Side-chain replacements in a minibinder against a DUF3303 protein

The target is a DUF3303 domain-containing protein from Alcaligenaceae.

Target sequence: MKTYVALMFAKPEDIGTYGKEVAAAIKSVAGSRMIYVEGGAHMVAIGFATNVEEALIRSTFAKLGRSEQRTWVLPLDSAVHIDQALMDWARKQVPVSPFST

Starting binder sequence: SREEIKKEIYELADALAIEIGGKGEEVKNLMKSAADLNVNEEENYKVVDELLRIIKGKSRLARIAVYVFYELMKEYIAAN

Folding the sequences together gives this model.
């Protein structure tokens, strides 16, 4: 199980509809293992967790976005603190193994 | 490709500048300059530190976008 952040951009009149498209793509790879992080006038950030291979995730999201719509999807690096609530959520998605300590 | 990653960095820089308004031009120019000058890993880390200083007090979105920039630049550097 790996964790990711999806950051998306669109015009203000489009971000609601585009956000639904991105959320549907996230659900296709992660099911309900997702968290809304923050939204603004043009951007939304969503965290998600999945066992799906990173290459397939990237190809899934590469198909999204029409004119002036963009999505960036990157793995969350547990060594980099970017947002406490997001990182706390992400830790709960990855089981603690006695062999990994 | 390296050219596609650079395009992604430019698009992120433009998008973040629009989202944050104030300080947006400074952030955009720094992100684009890092890619244009082919900064290395150590220089990228310093660029990220400067970006985080510039956006201090901005939204959680701005911090997440700087993280996305950091990761895109790592891919860009590795593709060299």
């Amino acid at each position: 199980m790996k964790t990711y952040v999806a950051l998306m951009f669109a015009k203000p009149e489009d971000i609601g509809t585009y956000g639904k498209e991105v959320a549907a793509a996230i659900k296709s790879v992660a099911g309900s293992r997702m968290i809304y992080v923050e939204g603004g006038a043009h951007m939304v950030a969503i965290g998600f967790a999945t066992n799906v291979e990173e290459a397939l995730i990237r190809s899934t999201f590469a198909k999204l976005g029409r004119s002036e719509q963009r999505t960036w999807v990157l793995p969350l690096d547990s060594a980099v603190h970017i947002d406490q609530a997001l990182m706390d959520w992400a830790r709960k998605q990855v089981p603690v193994s006695p062999f990994s300590t | 490709s390296r050219e596609e990653i650079k395009k992604e960095i430019y698009e992120l820089a433009d998008a973040l500048a629009i989202e944050i308004g104030g300080k947006g031009e400074e952030v955009k120019n720094l992100m684009k300059s890092a890619a244009d000058l082919n900064v290395n890993e150590e220089e990228n880390y310093k660029v990220v530190d400067e970006l985080l200083r510039i956006i201090k007090g901005k939204s959680r979105l701005a911090r997440i976008a700087v993280y996305v920039f950091y990761e895109l630049m790592k891919e860009y550097i590795a593709a060299n």

All structures and binding outcomes here are computed predictions, and none has been measured.

Step 1. The binder takes leucine 37 to lysine, leucine 61 to valine, valine 68 to phenylalanine and glutamate 71 to arginine. Leu37 is off the interface; in helix 4, Leu61 lies on target Glu38, Gly39 and Met43 to Ala45, Val68 on target Leu7, Trp72 and Leu74, and Glu71 on Leu74. Predicted binding is about unchanged, so the starting design stays. Phe68 covers more of the target's sheet while Val61 loses target Ala45, so gains and losses may cancel.

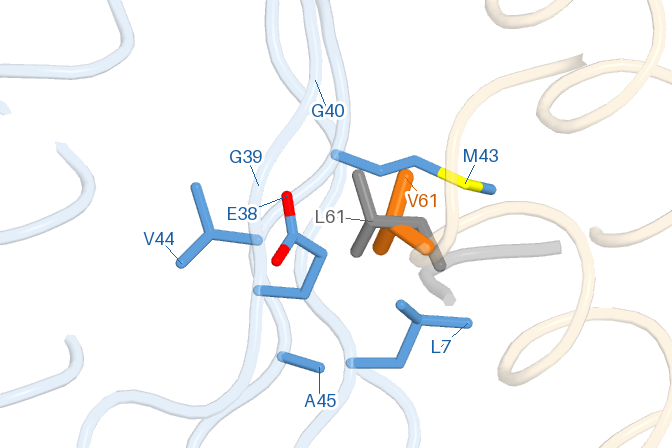
Leucine 61 to valine near target Glu38, Met43 and Ala45, with the old side chain gray, the new one orange and target residues blue. In every panel, a dashed line is a polar contact in that particular model; the discussion ignores those that don't recur across predictions.

Step 2. The replacements are glutamate 8 to leucine, leucine 12 to tyrosine, glutamate 19 to alanine and arginine 63 to histidine. In helix 1, Glu8 and Leu12 rest on target Trp72, and Glu19 hydrogen-bonds to the target backbone at His42 and Met43; Arg63 does likewise at His81. The calculation strongly disfavors the set. Those hydrogen bonds disappear, and binder Ile18 leaves target Phe9 and His42, perhaps because bulky Tyr12 now occupies Phe9.

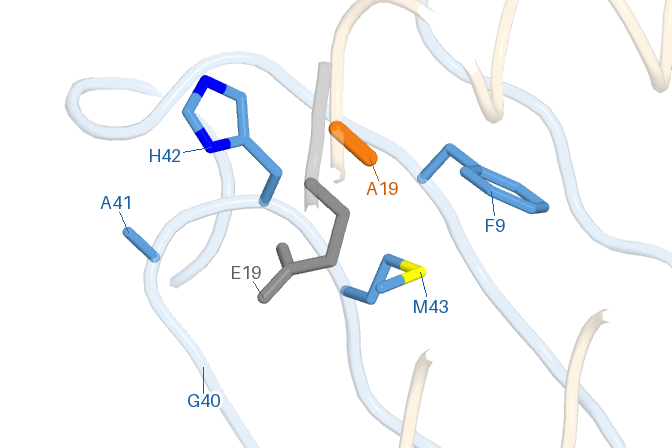
Glutamate 19 to alanine, with target Phe9, His42 and Met43.

Step 3. Next come leucine 12 to proline, leucine 16 to methionine, glutamate 19 to arginine and tyrosine 67 to glycine. Leu12 meets target Trp72, Leu16 grazes target Met43 beside Glu19, and Tyr67 sits against target Val5, Leu76 and Ile82. This variant is predicted to bind far more weakly. The binder shifts, and Gly67 keeps almost nothing of the ring's contacts. Proline and glycine also tend to destabilize helices, which may add to the loss.

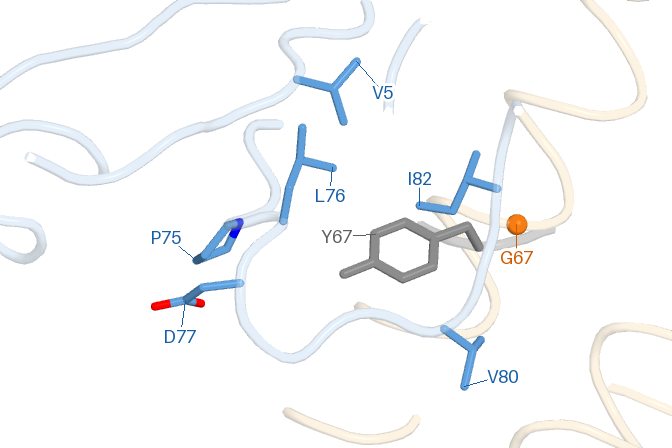
Tyrosine 67 to glycine, with target Val5, Leu76 and Ile82.

Step 4. This step combines isoleucine 18 to valine, arginine 60 to lysine, leucine 61 to phenylalanine and glutamate 75 to tyrosine. Ile18 touches target Phe9 and His42, Leu61 lies near target Met43, Arg60 pairs with target Glu38 and Asp83, and Glu75 with target Arg58. The prediction comes out level, and nothing is kept. Val18 holds the same partners and Phe61 adds target Leu7 and Gly40, possibly offsetting the salt bridge that Tyr75 gives up.

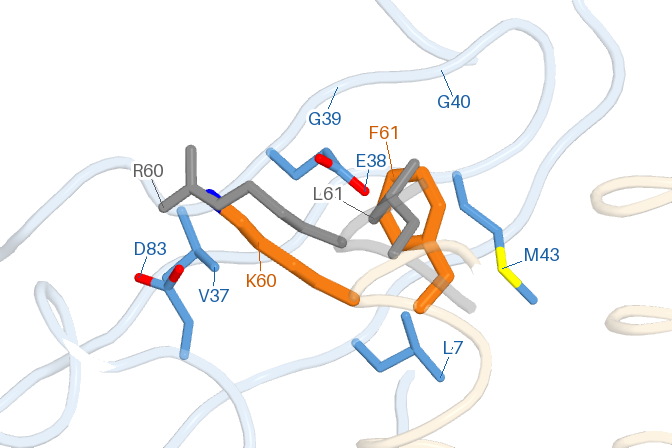
Leucine 61 to phenylalanine and arginine 60 to lysine, with target Leu7, Glu38 and Asp83.

Step 5. The only replacement is tyrosine 76 to phenylalanine, at a helix 4 position without lasting target contact. The model sees no real difference. Phe76 also stays clear of the target, so the hydroxyl seems unimportant to the interface.

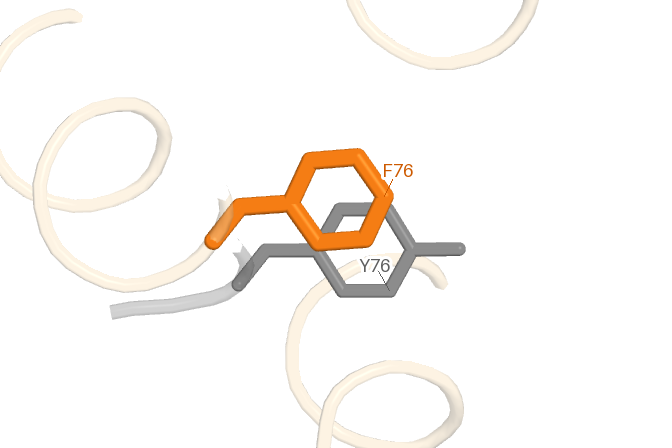
Tyrosine 76 to phenylalanine, with no target residue close enough to draw.

Step 6. Leucine 37 to lysine is tried alone, in helix 2 away from the interface. Predicted binding holds steady, and the starting design remains the best so far. Lys37 finds no partner either, although binder Arg63 trades its bond to target His81 for a salt bridge with target Asp83.

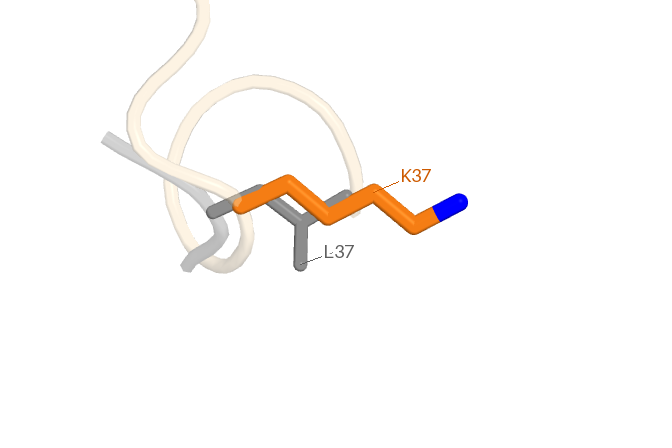
Leucine 37 to lysine, with no target residue near enough to show.

Step 7. Arginine 60 to lysine is tested by itself. The arginine bonds to the backbone of target Val37 and bridges the target acids Glu38 and Asp83. The calculation favors the replacement, making this the best design so far. Lys60 releases Val37 but keeps the Asp83 salt bridge, and the backbone of binder Leu61 gains a hydrogen bond to Glu38. The slimmer cation may let helix 4 seat better, a benefit perhaps masked in step 4.

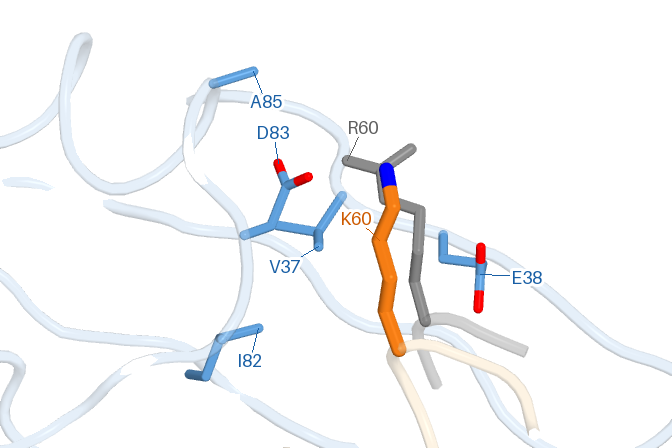
Arginine 60 to lysine, with target Val37, Glu38 and Asp83.

Step 8. On the Lys60 design comes leucine 61 to valine, where leucine spans target Glu38, Gly39 and Met43 to Ala45. The variant falls behind in the prediction and is dropped. Val61 no longer reaches target Val44 or Ala45, and the backbone bonds from binder positions 60 and 61 to Glu38 vanish. In this setting, the shorter side chain probably fills the site less well.

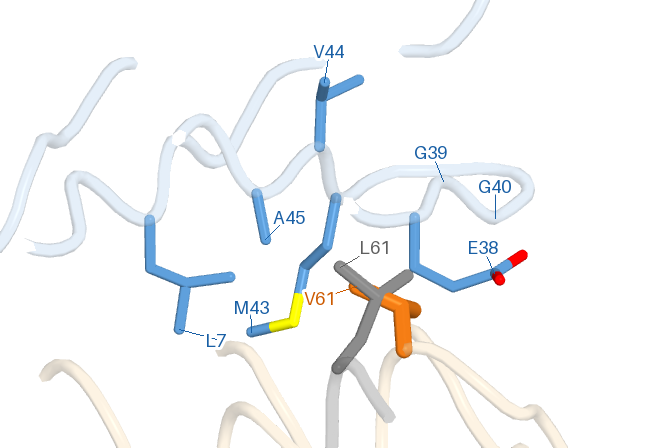
Leucine 61 to valine, with target Glu38, Met43, Val44 and Ala45.

Step 9. The replacements are isoleucine 18 to tryptophan, isoleucine 64 to methionine, valine 68 to tryptophan and glutamate 71 to valine. On the target, Ile18 touches Phe9 and His42, Ile64 touches Val5, Leu7 and Ile82, Val68 meets Trp72, and Glu71 brushes Leu74. Binding is much less likely, by the model. Met64 moves toward target Val37 and Ala45, and Val71 has no stable partner. The tryptophans keep their neighbors but may be too bulky, though no replacement is isolated.

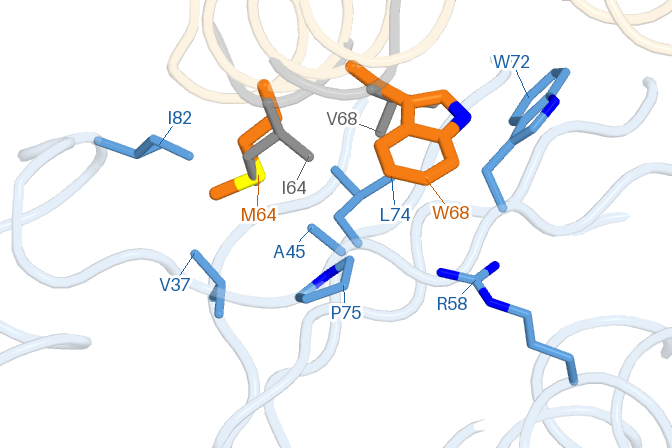
Isoleucine 64 to methionine and valine 68 to tryptophan, with target Ala45, Trp72 and Leu74.

Step 10. This step makes tyrosine 45 to glutamate, serine 59 to glycine, leucine 61 to valine and glutamate 71 to leucine. Tyr45 is off the interface in helix 3, loop residue Ser59 skims target Glu38, Leu61 covers the strands around target Met43, and Glu71 brushes target Leu74. The set is predicted to bind more tightly, and all of it passes into the best design so far. Leu71 nestles against target Leu74 and Val80, while Glu45 and Gly59 make no lasting contact. Since Val61 alone loses ground, a plausible source of the gain is trading an acid for a hydrophobic side chain at 71, but that is never tested separately.

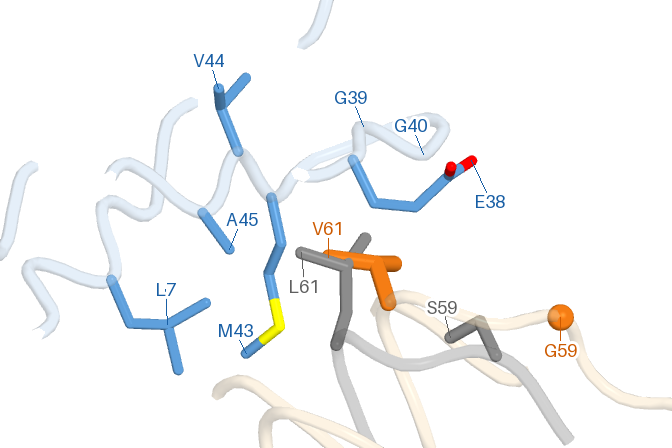
Leucine 61 to valine and serine 59 to glycine, with target Glu38, Gly39 and Met43.

Step 11. Valine 61 to asparagine alters a residue resting on target Glu38, Gly39 and Met43. The calculation disfavors it. Asn61 forms hydrogen bonds with Glu38 and Met43, but binder Glu19 loses target Gly40 and Ala41. The new bonds may not repay the cost of burying an amide beside target Leu7 and Met43.

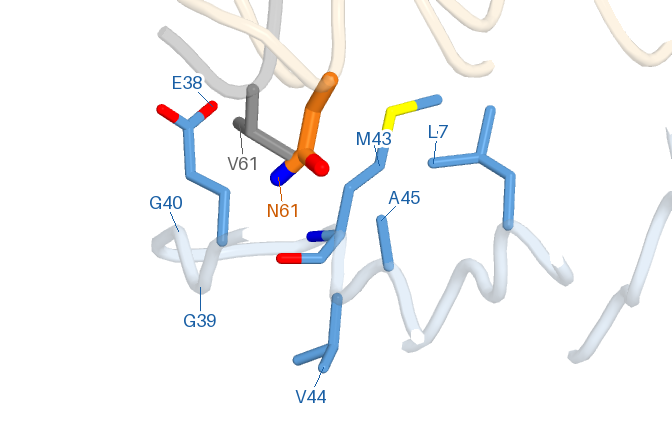
Valine 61 to asparagine, with target Leu7, Glu38 and Met43.

Step 12. Here the binder takes glutamate 11 to aspartate, leucine 16 to alanine, glutamate 19 to glutamine and leucine 71 to methionine. Glu11 pairs with target Arg70, Leu16 grazes target Met43, Glu19 bonds to the target backbone from Ala41 to Met43, and Leu71 touches target Leu74 and Val80. Weaker binding is predicted. Gln19 preserves the bonds, so likelier causes are Asp11, which keeps the salt bridge without the packing, and Met71, which leaves Val80.

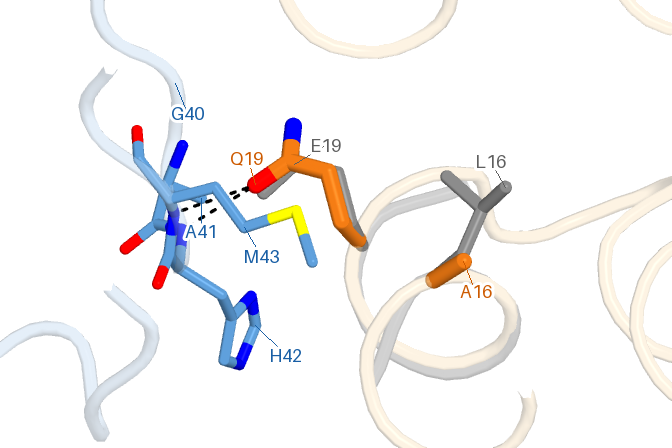
Glutamate 19 to glutamine and leucine 16 to alanine, with target Gly40 to Met43.

Step 13. The set is alanine 15 to leucine, leucine 16 to lysine, isoleucine 64 to asparagine and leucine 72 to glutamine. On the target, Ala15 fits against Phe9 and Trp72, Leu16 grazes Met43, Ile64 contacts Ala45, Ile82 and Asp83, and Leu72 meets Leu74. It comes out far behind in the prediction. No reliable pose emerges, so crowding at 15 and lost hydrophobic packing elsewhere are only guesses.

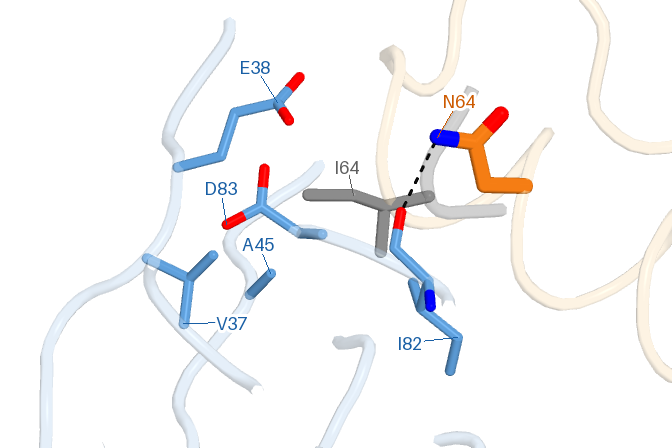
Isoleucine 64 to asparagine, with target Ala45, Ile82 and Asp83.

Step 14. Next are alanine 15 to methionine, isoleucine 18 to leucine, arginine 63 to isoleucine and leucine 71 to valine. Ala15 and Ile18 share target Phe9, Arg63 skims target Ile82, and Leu71 spans target Leu74 and Val80. The model makes binding far less likely. Met15 extends to target Arg70, but Leu18 loses target His42 and Val71 loses Val80. A long side chain in alanine's tight space may push helix 1 out of place.

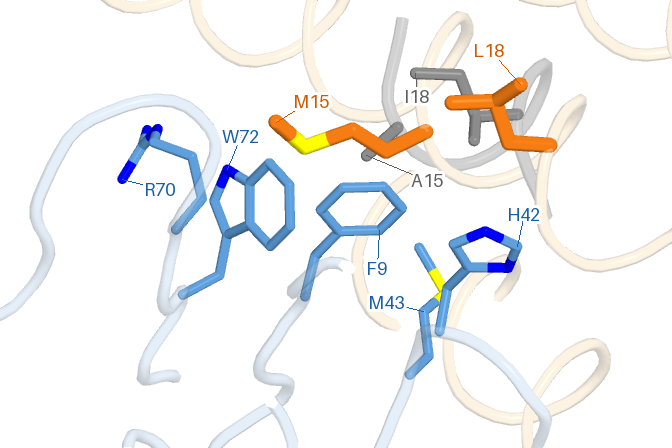
Alanine 15 to methionine and isoleucine 18 to leucine, with target Phe9, His42 and Trp72.

Step 15. Valine 68 to alanine trims a side chain that sits on target Leu7. Predicted binding weakens sharply. Ala68 touches target Leu74 instead, while binder Ala65 loses target Met43 and binder Leu71 loses target Val80. Given that phenylalanine is tolerated within step 1, this site probably needs more hydrophobic volume than alanine offers.

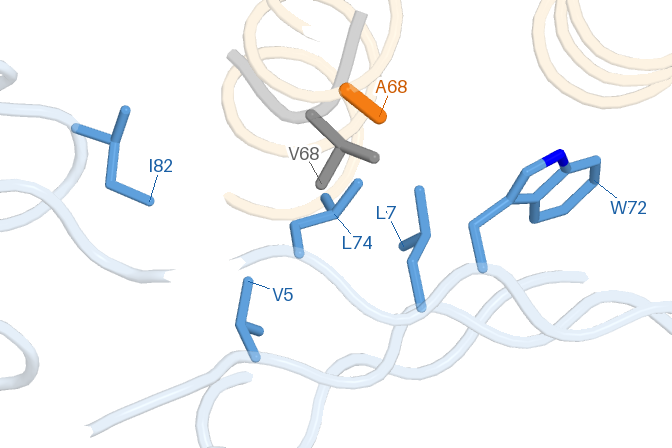
Valine 68 to alanine, with target Leu7, Trp72 and Leu74.

Step 16. Glutamate 19 to aspartate shortens the side chain that bonds to the target backbone from Ala41 to Met43. The calculation has no preference, so Glu19 stays. Asp19 keeps only the bond to target His42 and still touches Met43, suggesting that the full network is dispensable.

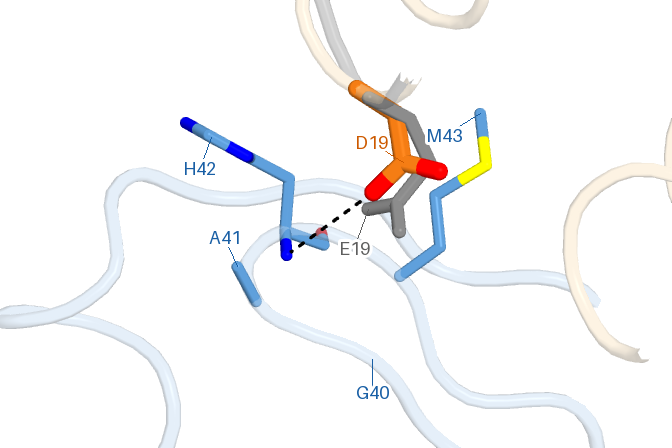
Glutamate 19 to aspartate, with target Ala41, His42 and Met43.

Step 17. This step joins isoleucine 18 to glutamate, valine 61 to asparagine, arginine 63 to histidine and glutamate 75 to tryptophan. On the target, Ile18 covers Phe9 and His42, Val61 rests on Met43, Arg63 skims Ile82, and Glu75 pairs with Arg58. The variant is heavily disfavored by the calculation, which finds no dependable pose. Asn61 is already unfavorable alone, and a charge against Phe9 may compound that.

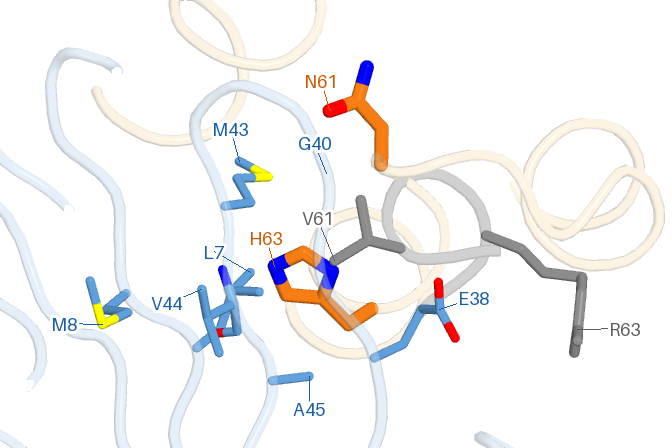
Valine 61 to asparagine and arginine 63 to histidine, overlaid on the earlier design's pose, with target Leu7, Glu38 and Met43.

Step 18. Glutamate 19 to methionine puts a nonpolar side chain where the acid bonds to the target's Ala41 to Met43 backbone. The prediction is essentially a tie, and the replacement is not kept. Met19 leans on target His42 and Met43 without hydrogen bonds, so packing can apparently substitute for them.

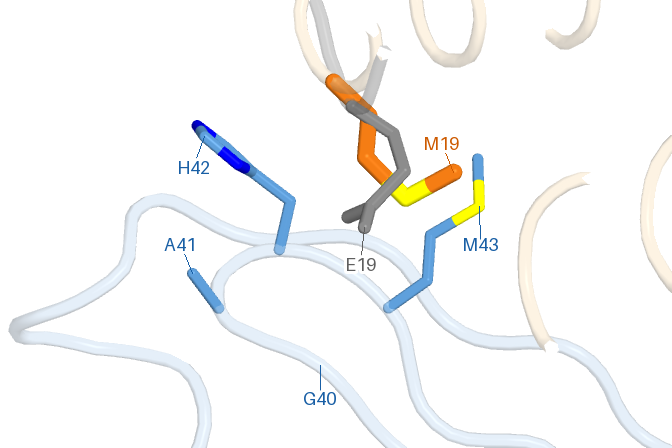
Glutamate 19 to methionine, with target His42 and Met43.

Step 19. The replacements are glutamate 19 to alanine, isoleucine 64 to tyrosine, alanine 65 to asparagine and tyrosine 70 to glutamate. Glu19 and Ala65 touch target Met43, Ile64 sits by target Ala45 and Ile82, and Tyr70 rests on target Val80. Much weaker binding is predicted. Tyr64 turns toward target Val5 and Leu74, Asn65 meets target Leu7, Ala19 keeps only Met43, and Glu70 loses contact. Added bulk and polarity on the buried face of helix 4 may be responsible.

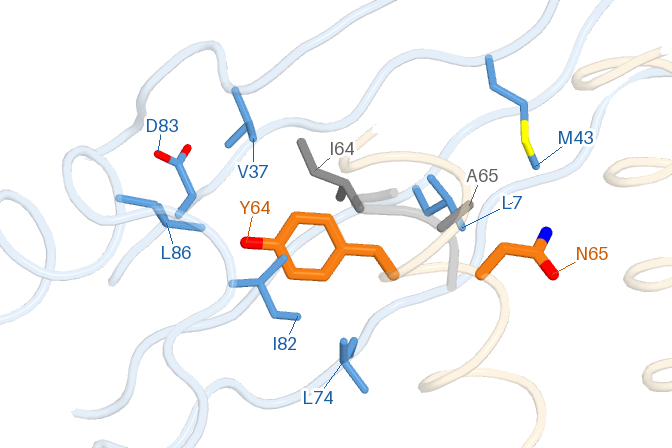
Isoleucine 64 to tyrosine and alanine 65 to asparagine, with target Leu7, Met43 and Ile82.

The best design overall comes from step 10 and is predicted to bind far more tightly than the start. It carries Glu45, Gly59, Lys60, Val61 and Leu71.

Final binder sequence: SREEIKKEIYELADALAIEIGGKGEEVKNLMKSAADLNVNEEENEKVVDELLRIIKGKGKVARIAVYVFYLLMKEYIAAN

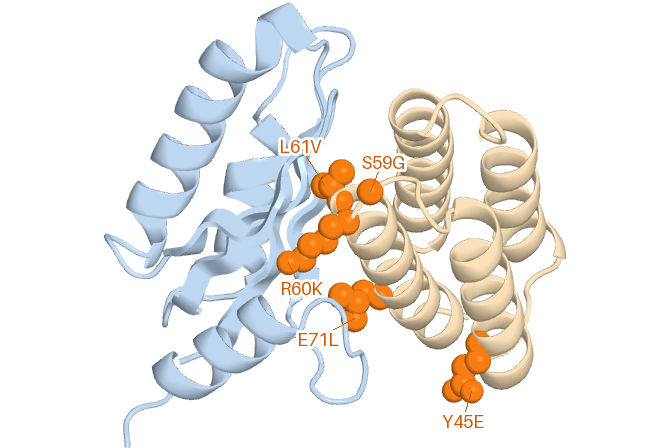
The final complex, with the target pale blue, the binder pale orange and side chains that differ from the start as orange spheres.

The predictions favor two helices laid across the target's largely hydrophobic sheet. In binder helix 4, they favor a nonpolar residue at 61 against target Met43, and valine over alanine at 68 against target Leu7. Binder Ile64, Tyr67 and Leu71 cover the target patch around Leu74, Val80 and Ile82, though their worth is inferred only from combined replacements. The same caution applies in helix 1 to keeping a small Ala15 and a hydrophobic residue at 18 against target Phe9.

At the rim, lysine is favored over arginine at binder position 60, near target Asp83, while binder Glu11 and Glu75 pair with target Arg70 and Arg58. Binder position 19 accepts glutamate, aspartate or methionine. The predictions argue against asparagine at 61, alanine at 68, and combinations that crowd the buried face, make it polar or put proline and glycine into these helices.